Q: What chemical problem does this site pose for a binder?

A: The target, a GIN domain-containing protein from Acinetobacter junii, presents mostly hydrophobic side chains on strands and adjoining loops. A binder has to cover that greasy surface while satisfying the polar backbone running through it. The structures and binding effects here all come from computation, not measurement.

Q: The target sequence is: GYYLSMILFCMLAAGNINLSGRIKNVDAKLSGTGTINLKNLICDIATLKLSGVGTIKSHVIESVTAKVSGVGDIKIYGNPIERNVSKSGLGKIKFK

The starting binder, a nanobody, is: QVQLVESGGGLVQPGGSLRLSCVDSRSLSSYEQMNWYRQAPGKERELVAALLSDGGAIYADSVKGRFTISRDNAKNTVYLQMRDLKPEDTAVYYCNLIDRRTGRETPWGQGTQVTVSS

Predicted starting complex, target first:
């Protein structure tokens, strides 16, 4: 089946992550250079941290916590109800 | 300290199969998540498969239906069963585990070369 009840951890120092499906929780950290593309991985709750250079895309339907302290964008799809965002770098947090 | 050893790579024809192994010195219960990555020449490293603590598995679209990630706790081994191999699967394959206590990934090993060529 496609239902996963636990947390997917995505940690990227260099390279690319591109996943699809359905999961309950996502914890994604981009600390180097690259792309974490979870646009087609629908999750309920996500924690997204961009401290490096690049892009994080995530589809979140309930709650997202997102922080940009590096350079680049976090793009959040799914119109989550709860939104906790902070920015201390040159990037943007965008809701699509 | 932590030493992951990948093995099982080799030269195979298109359509063939290989099973990669990743052996760790510590019990697999020490890890929250087990991953396989690959890196082809001239390309960035990419995540291929992730095995979650509840036994669920997530795959890159390019390998869904062809690759299966699994584990054997008694042998402290994570597997990647690869079927219907294609030339674009040619790469060095690396396993990488996420420590349950620290949340950090294990250091990269040397990997194991998979070459798919007619």

How do they meet?

A: Numbering runs sequentially along each chain, without an antibody scheme. The binder's CDR1 and CDR3 loops cover target Phe9 and Met11, while CDR2 lies against target Ser5, Met6, Leu8 and Leu19. In the framework, Arg45 and Leu47 pair backbone to backbone with target Asn16, and Asp61 and Lys64 hydrogen-bond to target Ser20. Every substitution is in the binder, and each candidate is compared with the parent, the best design so far.

Q: CDR2's Leu52 rests against target Leu8. How would you rate leucine 52 to methionine for affinity?

A: Positive, the prediction says. Met52 keeps that contact and also reaches target Ser5, Ile7 and Ile23. A longer, unbranched chain probably follows this hydrophobic surface better. The candidate becomes the parent.

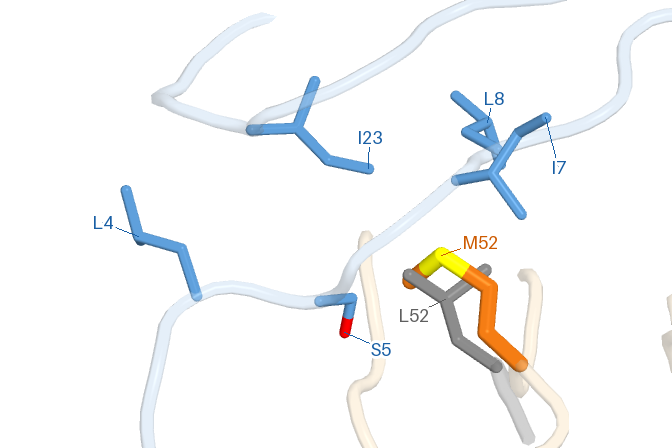
Leucine 52 to methionine near target Ser5, Ile7, Leu8 and Ile23, with the old side chain gray, the new one orange and target residues blue. Here and below, any dashes link polar atoms that lie close in one sampled model; the description keeps to bonds found in a majority of the models.

Q: Asp54, in CDR2, touches target Ser5 and hydrogen-bonds to the backbone of target Met6. What does aspartate 54 to serine do to binding?

A: It weakens predicted binding. Ser54 only grazes Met6, and the hydrogen bond is gone. The small hydroxyl side chain may fall short of a loop that the carboxylate reaches.

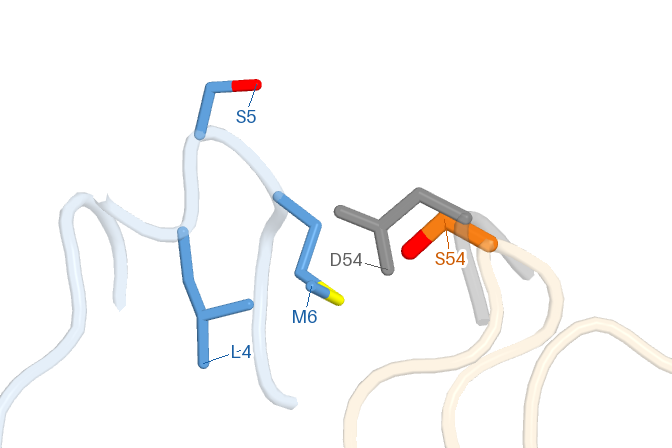
Aspartate 54 to serine beside target Leu4, Ser5 and Met6.

Q: CDR3's Ile98 contacts target Met11. Should I prioritize isoleucine 98 to methionine?

A: There is no particular reason to, as predicted binding is about unchanged. Met98 touches both Phe9 and Met11 of the target, but binder Ile58 loses target Leu19, perhaps offsetting the gain. The parent keeps Ile98.

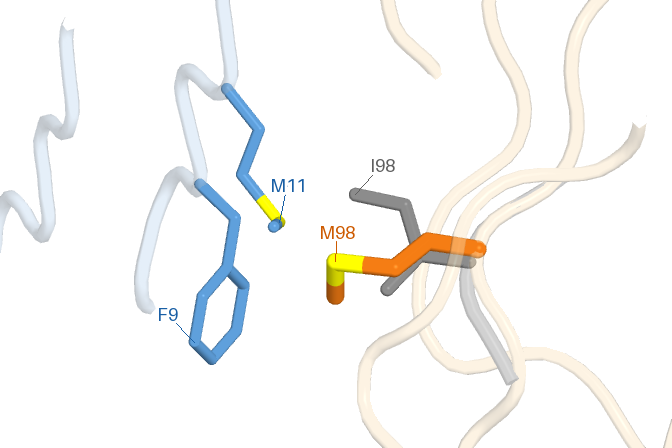
Isoleucine 98 to methionine with target Phe9 and Met11.

Q: CDR1's Gln33 lies against target Phe9 and hydrogen-bonds to its backbone, while CDR2's Tyr59 skims target Leu19. Is the effect of glutamine 33 to valine with tyrosine 59 to phenylalanine positive, negative or null?

A: Strongly negative in the model, which finds no reliable bound arrangement. Valine has no polar side chain to offer the target backbone, a plausible cause, but the loss of the tyrosine hydroxyl cannot be judged separately.

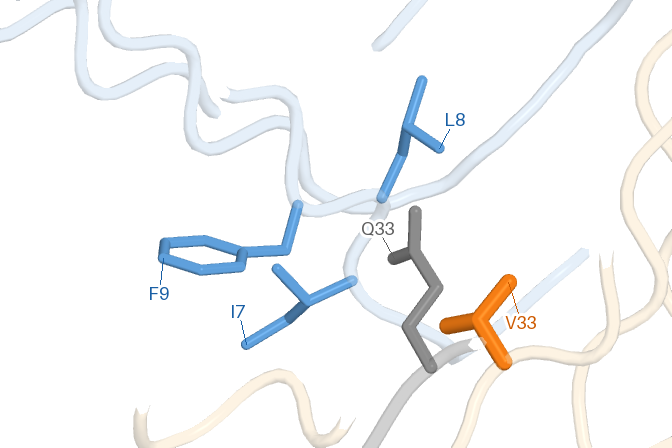
Glutamine 33 to valine near target Ile7, Leu8 and Phe9.

Q: Starting again from Gln33 and its hold on target Phe9, does glutamine 33 to glutamate outperform the parent?

A: No, it is predicted to underperform badly, and its placement on the target is uncertain. Glutamate has nearly the same shape, but trades the amide's hydrogen-bond donor for a negative charge. That suggests the site needs the donor, dislikes the charge, or both.

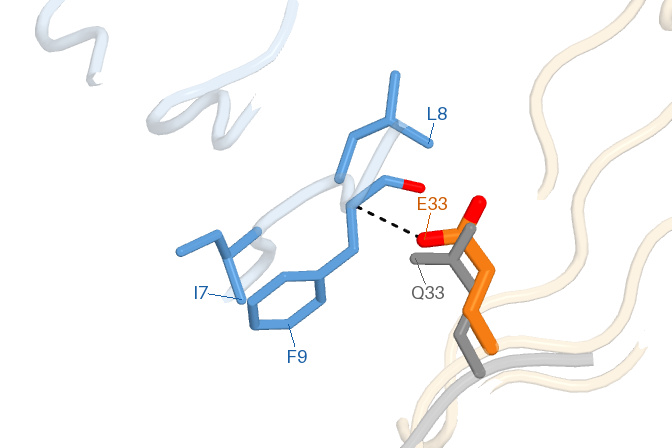
Glutamine 33 to glutamate near target Ile7, Leu8 and Phe9.

Q: In CDR2, Ala50 just brushes target Leu8, and Asp54 meets target Ser5 and Met6. How do you rate alanine 50 to glutamine with aspartate 54 to leucine?

A: Very negative, most likely, with no dependable complex predicted. Glutamine could crowd a polar group against Leu8, and leucine cannot replace the carboxylate's hydrogen bonding. Either might be responsible.

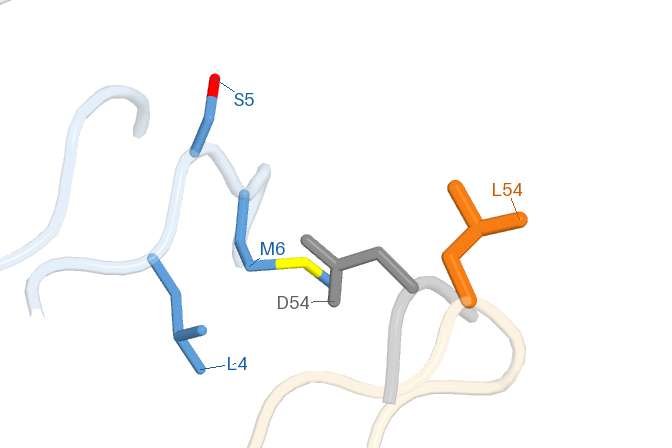
Aspartate 54 to leucine beside target Leu4, Ser5 and Met6.

Q: CDR2's Gly56 makes only glancing contact with target Ser5. What does glycine 56 to serine do?

A: It sharply weakens computed binding. Ser56 picks up a contact with target Leu4, which does not explain the drop. Glycine allows backbone angles that other residues resist, so the loop's shape may be at stake.

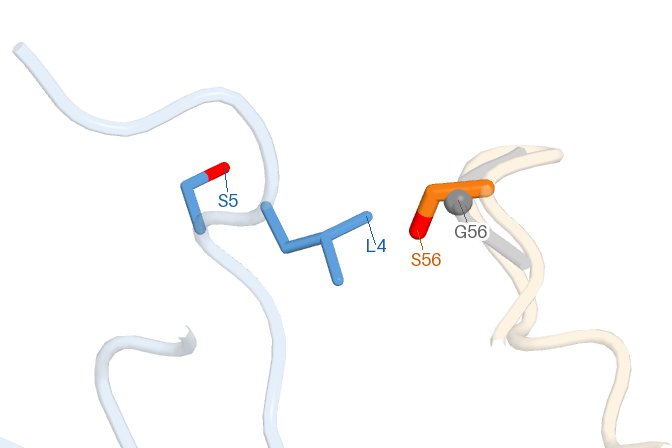
Glycine 56 to serine near target Leu4 and Ser5.

Q: Asp54 bonds to the target's Met6 backbone, and both it and Gly56 border target Ser5. Should I prioritize aspartate 54 to glutamine with glycine 56 to glutamine?

A: No, predicted binding falls. Gln54 bonds to the target's Ser5 backbone and touches Met6, while Gln56 reaches target Met6 and Ile23 and bonds to the Arg22 backbone. These contacts may recover part of the cost of replacing glycine, since the decline is milder than with Ser56, but the two substitutions cannot be disentangled.

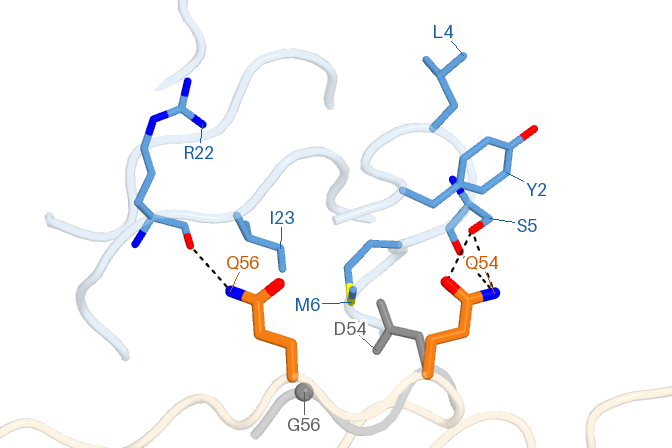
Aspartate 54 to glutamine and glycine 56 to glutamine among target Ser5, Met6, Arg22 and Ile23.

Q: CDR2's Ile58 sits against target Leu8, Leu19 and Leu41. Which way does isoleucine 58 to leucine move affinity?

A: The computed effect is positive. Leu58 meets the same leucines, and binder Met52 actually loses target Ile7 and Ile23, so the contacts alone do not account for it. Moving the branch point away from the backbone may give a more comfortable fit. This candidate, with Met52 and Leu58, is the new parent.

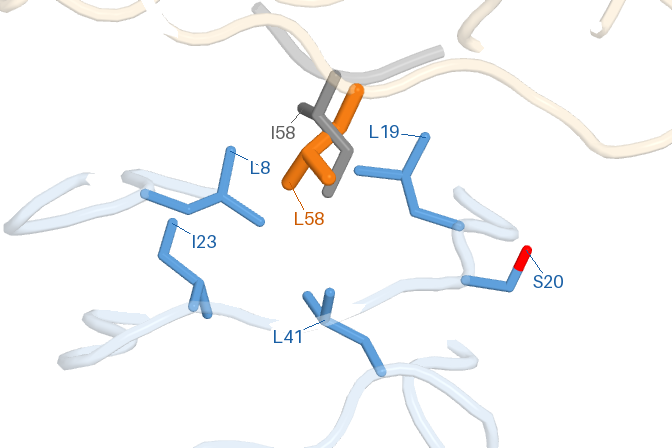
Isoleucine 58 to leucine amid target Leu8, Leu19 and Leu41.

Q: In this parent, Asp54 hydrogen-bonds to target Ser5 and to the Met6 backbone. Would aspartate 54 to tyrosine outperform it?

A: No, it is expected to do far worse. Tyr54 makes no consistent contact with the target. A bulky ring seems unable to stand in for a compact hydrogen-bond acceptor at this loop.

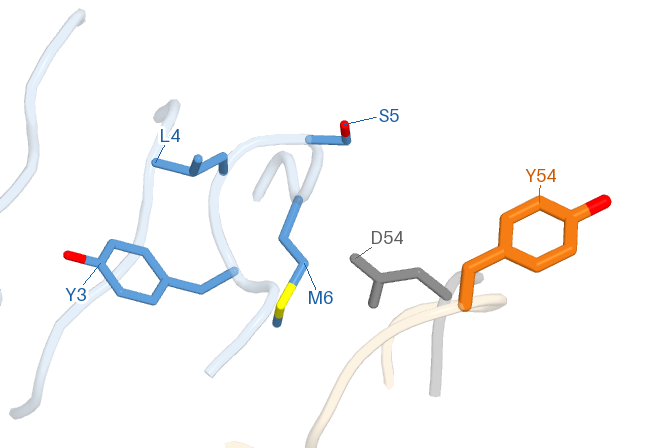
Aspartate 54 to tyrosine beside target Leu4, Ser5 and Met6.

Q: Gln33 still engages target Phe9, and Tyr59 lightly touches target Leu19 and Ser20. How would you rate glutamine 33 to leucine with tyrosine 59 to histidine?

A: Heavily negative, by prediction, and the binder has no well-defined position. Leucine approaches glutamine's size without its amide, which fits a need for hydrogen bonding there, although His59 may contribute.

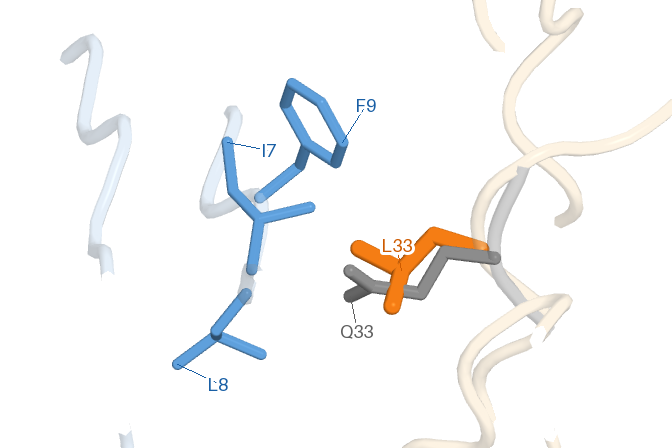
Glutamine 33 to leucine, laid onto the parent's pose, near target Ile7, Leu8 and Phe9.

Q: Leu58 nestles among target Leu8, Leu19 and Leu41. What does leucine 58 to tyrosine do to binding?

A: It greatly weakens modelled binding, leaving no trustworthy docked structure. The rigid ring is probably too large for this leucine cluster, and its hydroxyl may lack a partner.

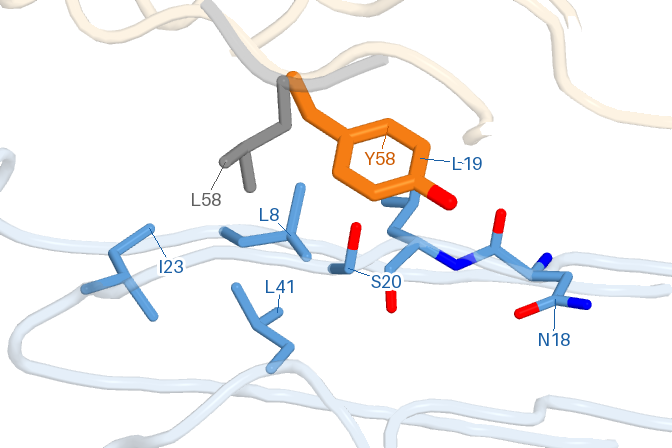
Leucine 58 to tyrosine, laid onto the parent's pose, amid target Leu8, Leu19 and Leu41.

Q: Gln33 contacts target Phe9 as well as bonding to its backbone. Is glutamine 33 to phenylalanine worth prioritizing?

A: No, predicted binding falls steeply, and the model cannot settle on a complex. Aromatic rings can stack, but this one adds bulk and removes the amide. Every replacement so far lacks that side-chain donor, making it the likeliest common explanation.

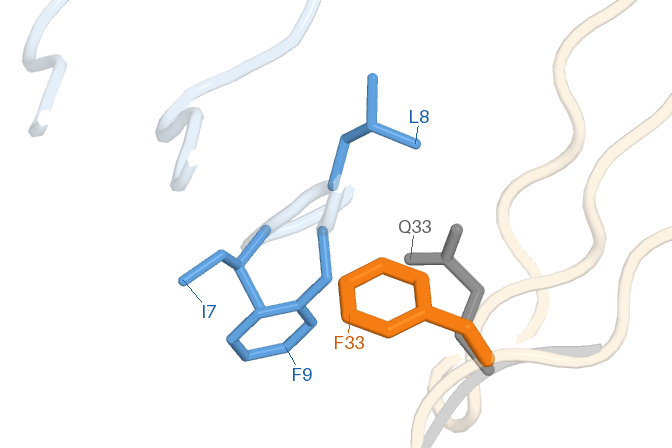
Glutamine 33 to phenylalanine, laid onto the parent's pose, near target Ile7, Leu8 and Phe9.

Q: Asp54 bonds to target Ser5 and Met6, and Ile98 covers target Phe9 and Met11. What is the effect of aspartate 54 to asparagine with isoleucine 98 to aspartate?

A: Strongly negative, as computed. Asn54 touches Met6 without either hydrogen bond, and Asp98 retains only Met11. Binder Glu32 and Glu105 lose target Phe9 and Met11 respectively, although Met52 gains target Met6, Ile7 and Ile23. Both the lost bonds and a new charge beside hydrophobic residues are plausible causes.

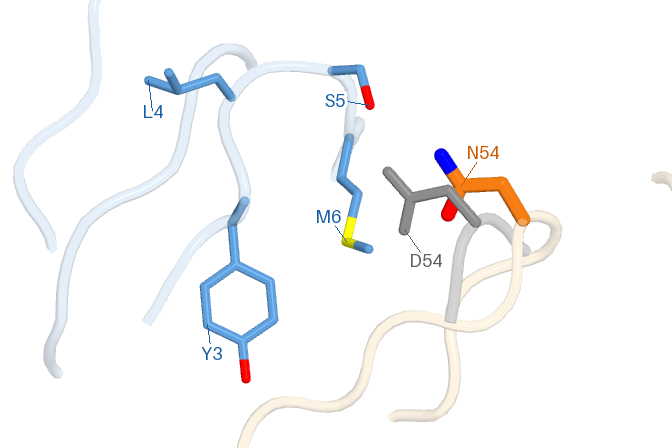
Aspartate 54 to asparagine beside target Leu4, Ser5 and Met6.

Q: With Leu58 touching target Leu8, Leu19 and Leu41, is it fair to say that leucine 58 to valine outperforms the parent?

A: No, it underperforms in the prediction. Val58 keeps Leu8 and Leu19 but no longer reaches Leu41, and binder Met52's added contacts with target Ser5 and Ile23 do not make up for it. Valine appears too short to fill the space.

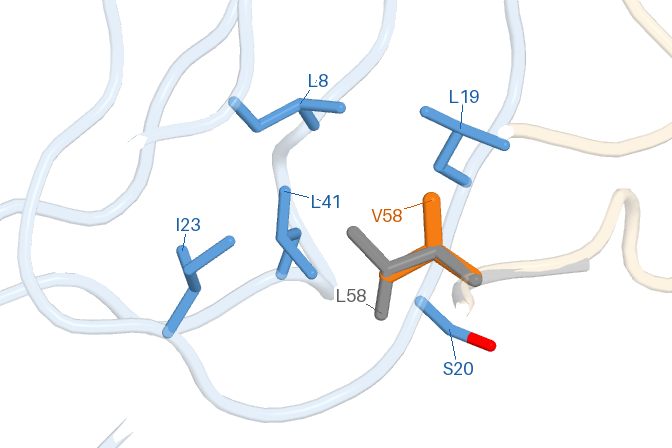
Leucine 58 to valine amid target Leu8, Leu19 and Leu41.

Q: In CDR3, Ile98 contacts target Phe9 and Met11, while Gly103 is only just within reach of Met11. How do you rate isoleucine 98 to leucine with glycine 103 to methionine?

A: Positive, according to the model. Both new side chains settle against Phe9, although position 98 gives up Met11 and binder Glu44 loses a hydrogen bond to target Asn16. Fuller burial of the aromatic ring may explain the gain, but neither substitution can be credited alone. Both pass into the new parent.

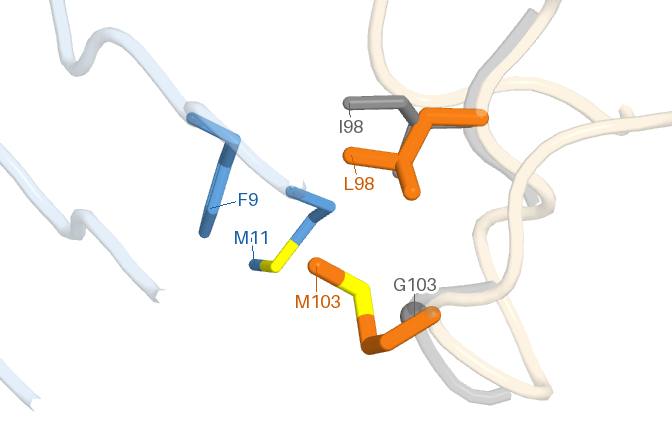
Isoleucine 98 to leucine and glycine 103 to methionine with target Phe9 and Met11.

Q: CDR1's Glu32 also leans on target Phe9. What does glutamate 32 to leucine do?

A: Nothing notable, as predicted binding holds steady. Leu32 keeps the contact, and binder Glu44 regains its bond to target Asn16. Glutamate's hydrocarbon stem may already supply what the ring needs here, so Glu32 stays.

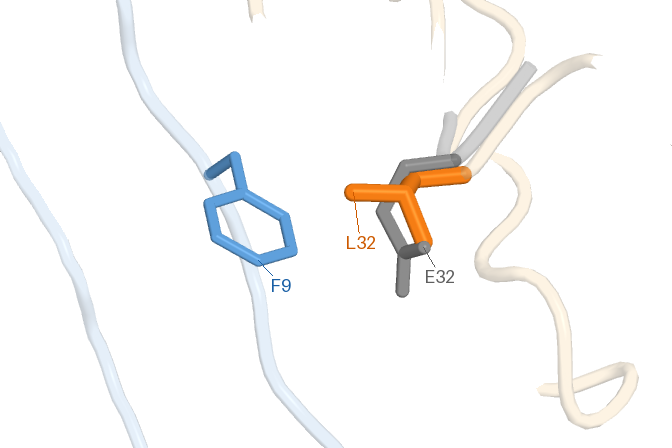
Glutamate 32 to leucine against target Phe9.

Q: Which design comes out best overall?

A: The one carrying Met52, Leu58, Leu98 and Met103. It is predicted to bind far better than the starting nanobody, with a confidently modelled interface.

Its sequence is: QVQLVESGGGLVQPGGSLRLSCVDSRSLSSYEQMNWYRQAPGKERELVAALMSDGGALYADSVKGRFTISRDNAKNTVYLQMRDLKPEDTAVYYCNLLDRRTMRETPWGQGTQVTVSS

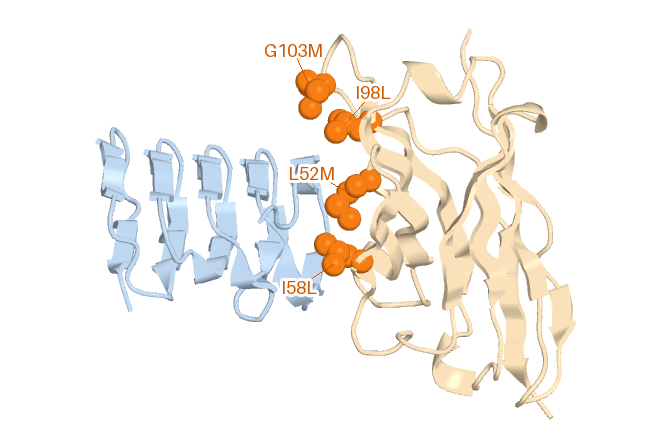
The whole final complex, with the target pale blue, the binder pale orange and the side chains that differ from the start as orange spheres.

Q: What does this target want from a binder?

A: The predictions favor fitted, nonaromatic hydrophobic side chains alongside specific polar anchors. Binder Met52 spans target Ile7, Leu8 and Ile23. Leu58 suits the target's leucine cluster better than isoleucine, the smaller valine or the larger tyrosine. Leu98 and Met103 are favored as a pair around target Phe9, while position 32 accepts glutamate or leucine.

They also favor keeping the binder's Gln33 amide for the target's Phe9 backbone, the Asp54 carboxylate for its Met6 backbone, and glycine at 56. The framework contacts with target Asn16 and Ser20 through Arg45, Leu47, Asp61 and Lys64 persist, though no candidate varies those residues.

The substitutions to avoid, on these predictions, are aromatic rings at 33, 54 or 58 and a negative charge at 33. Aspartate at 98, glutamine at 50 and changes at 59 are also suspect, but appear only alongside other substitutions.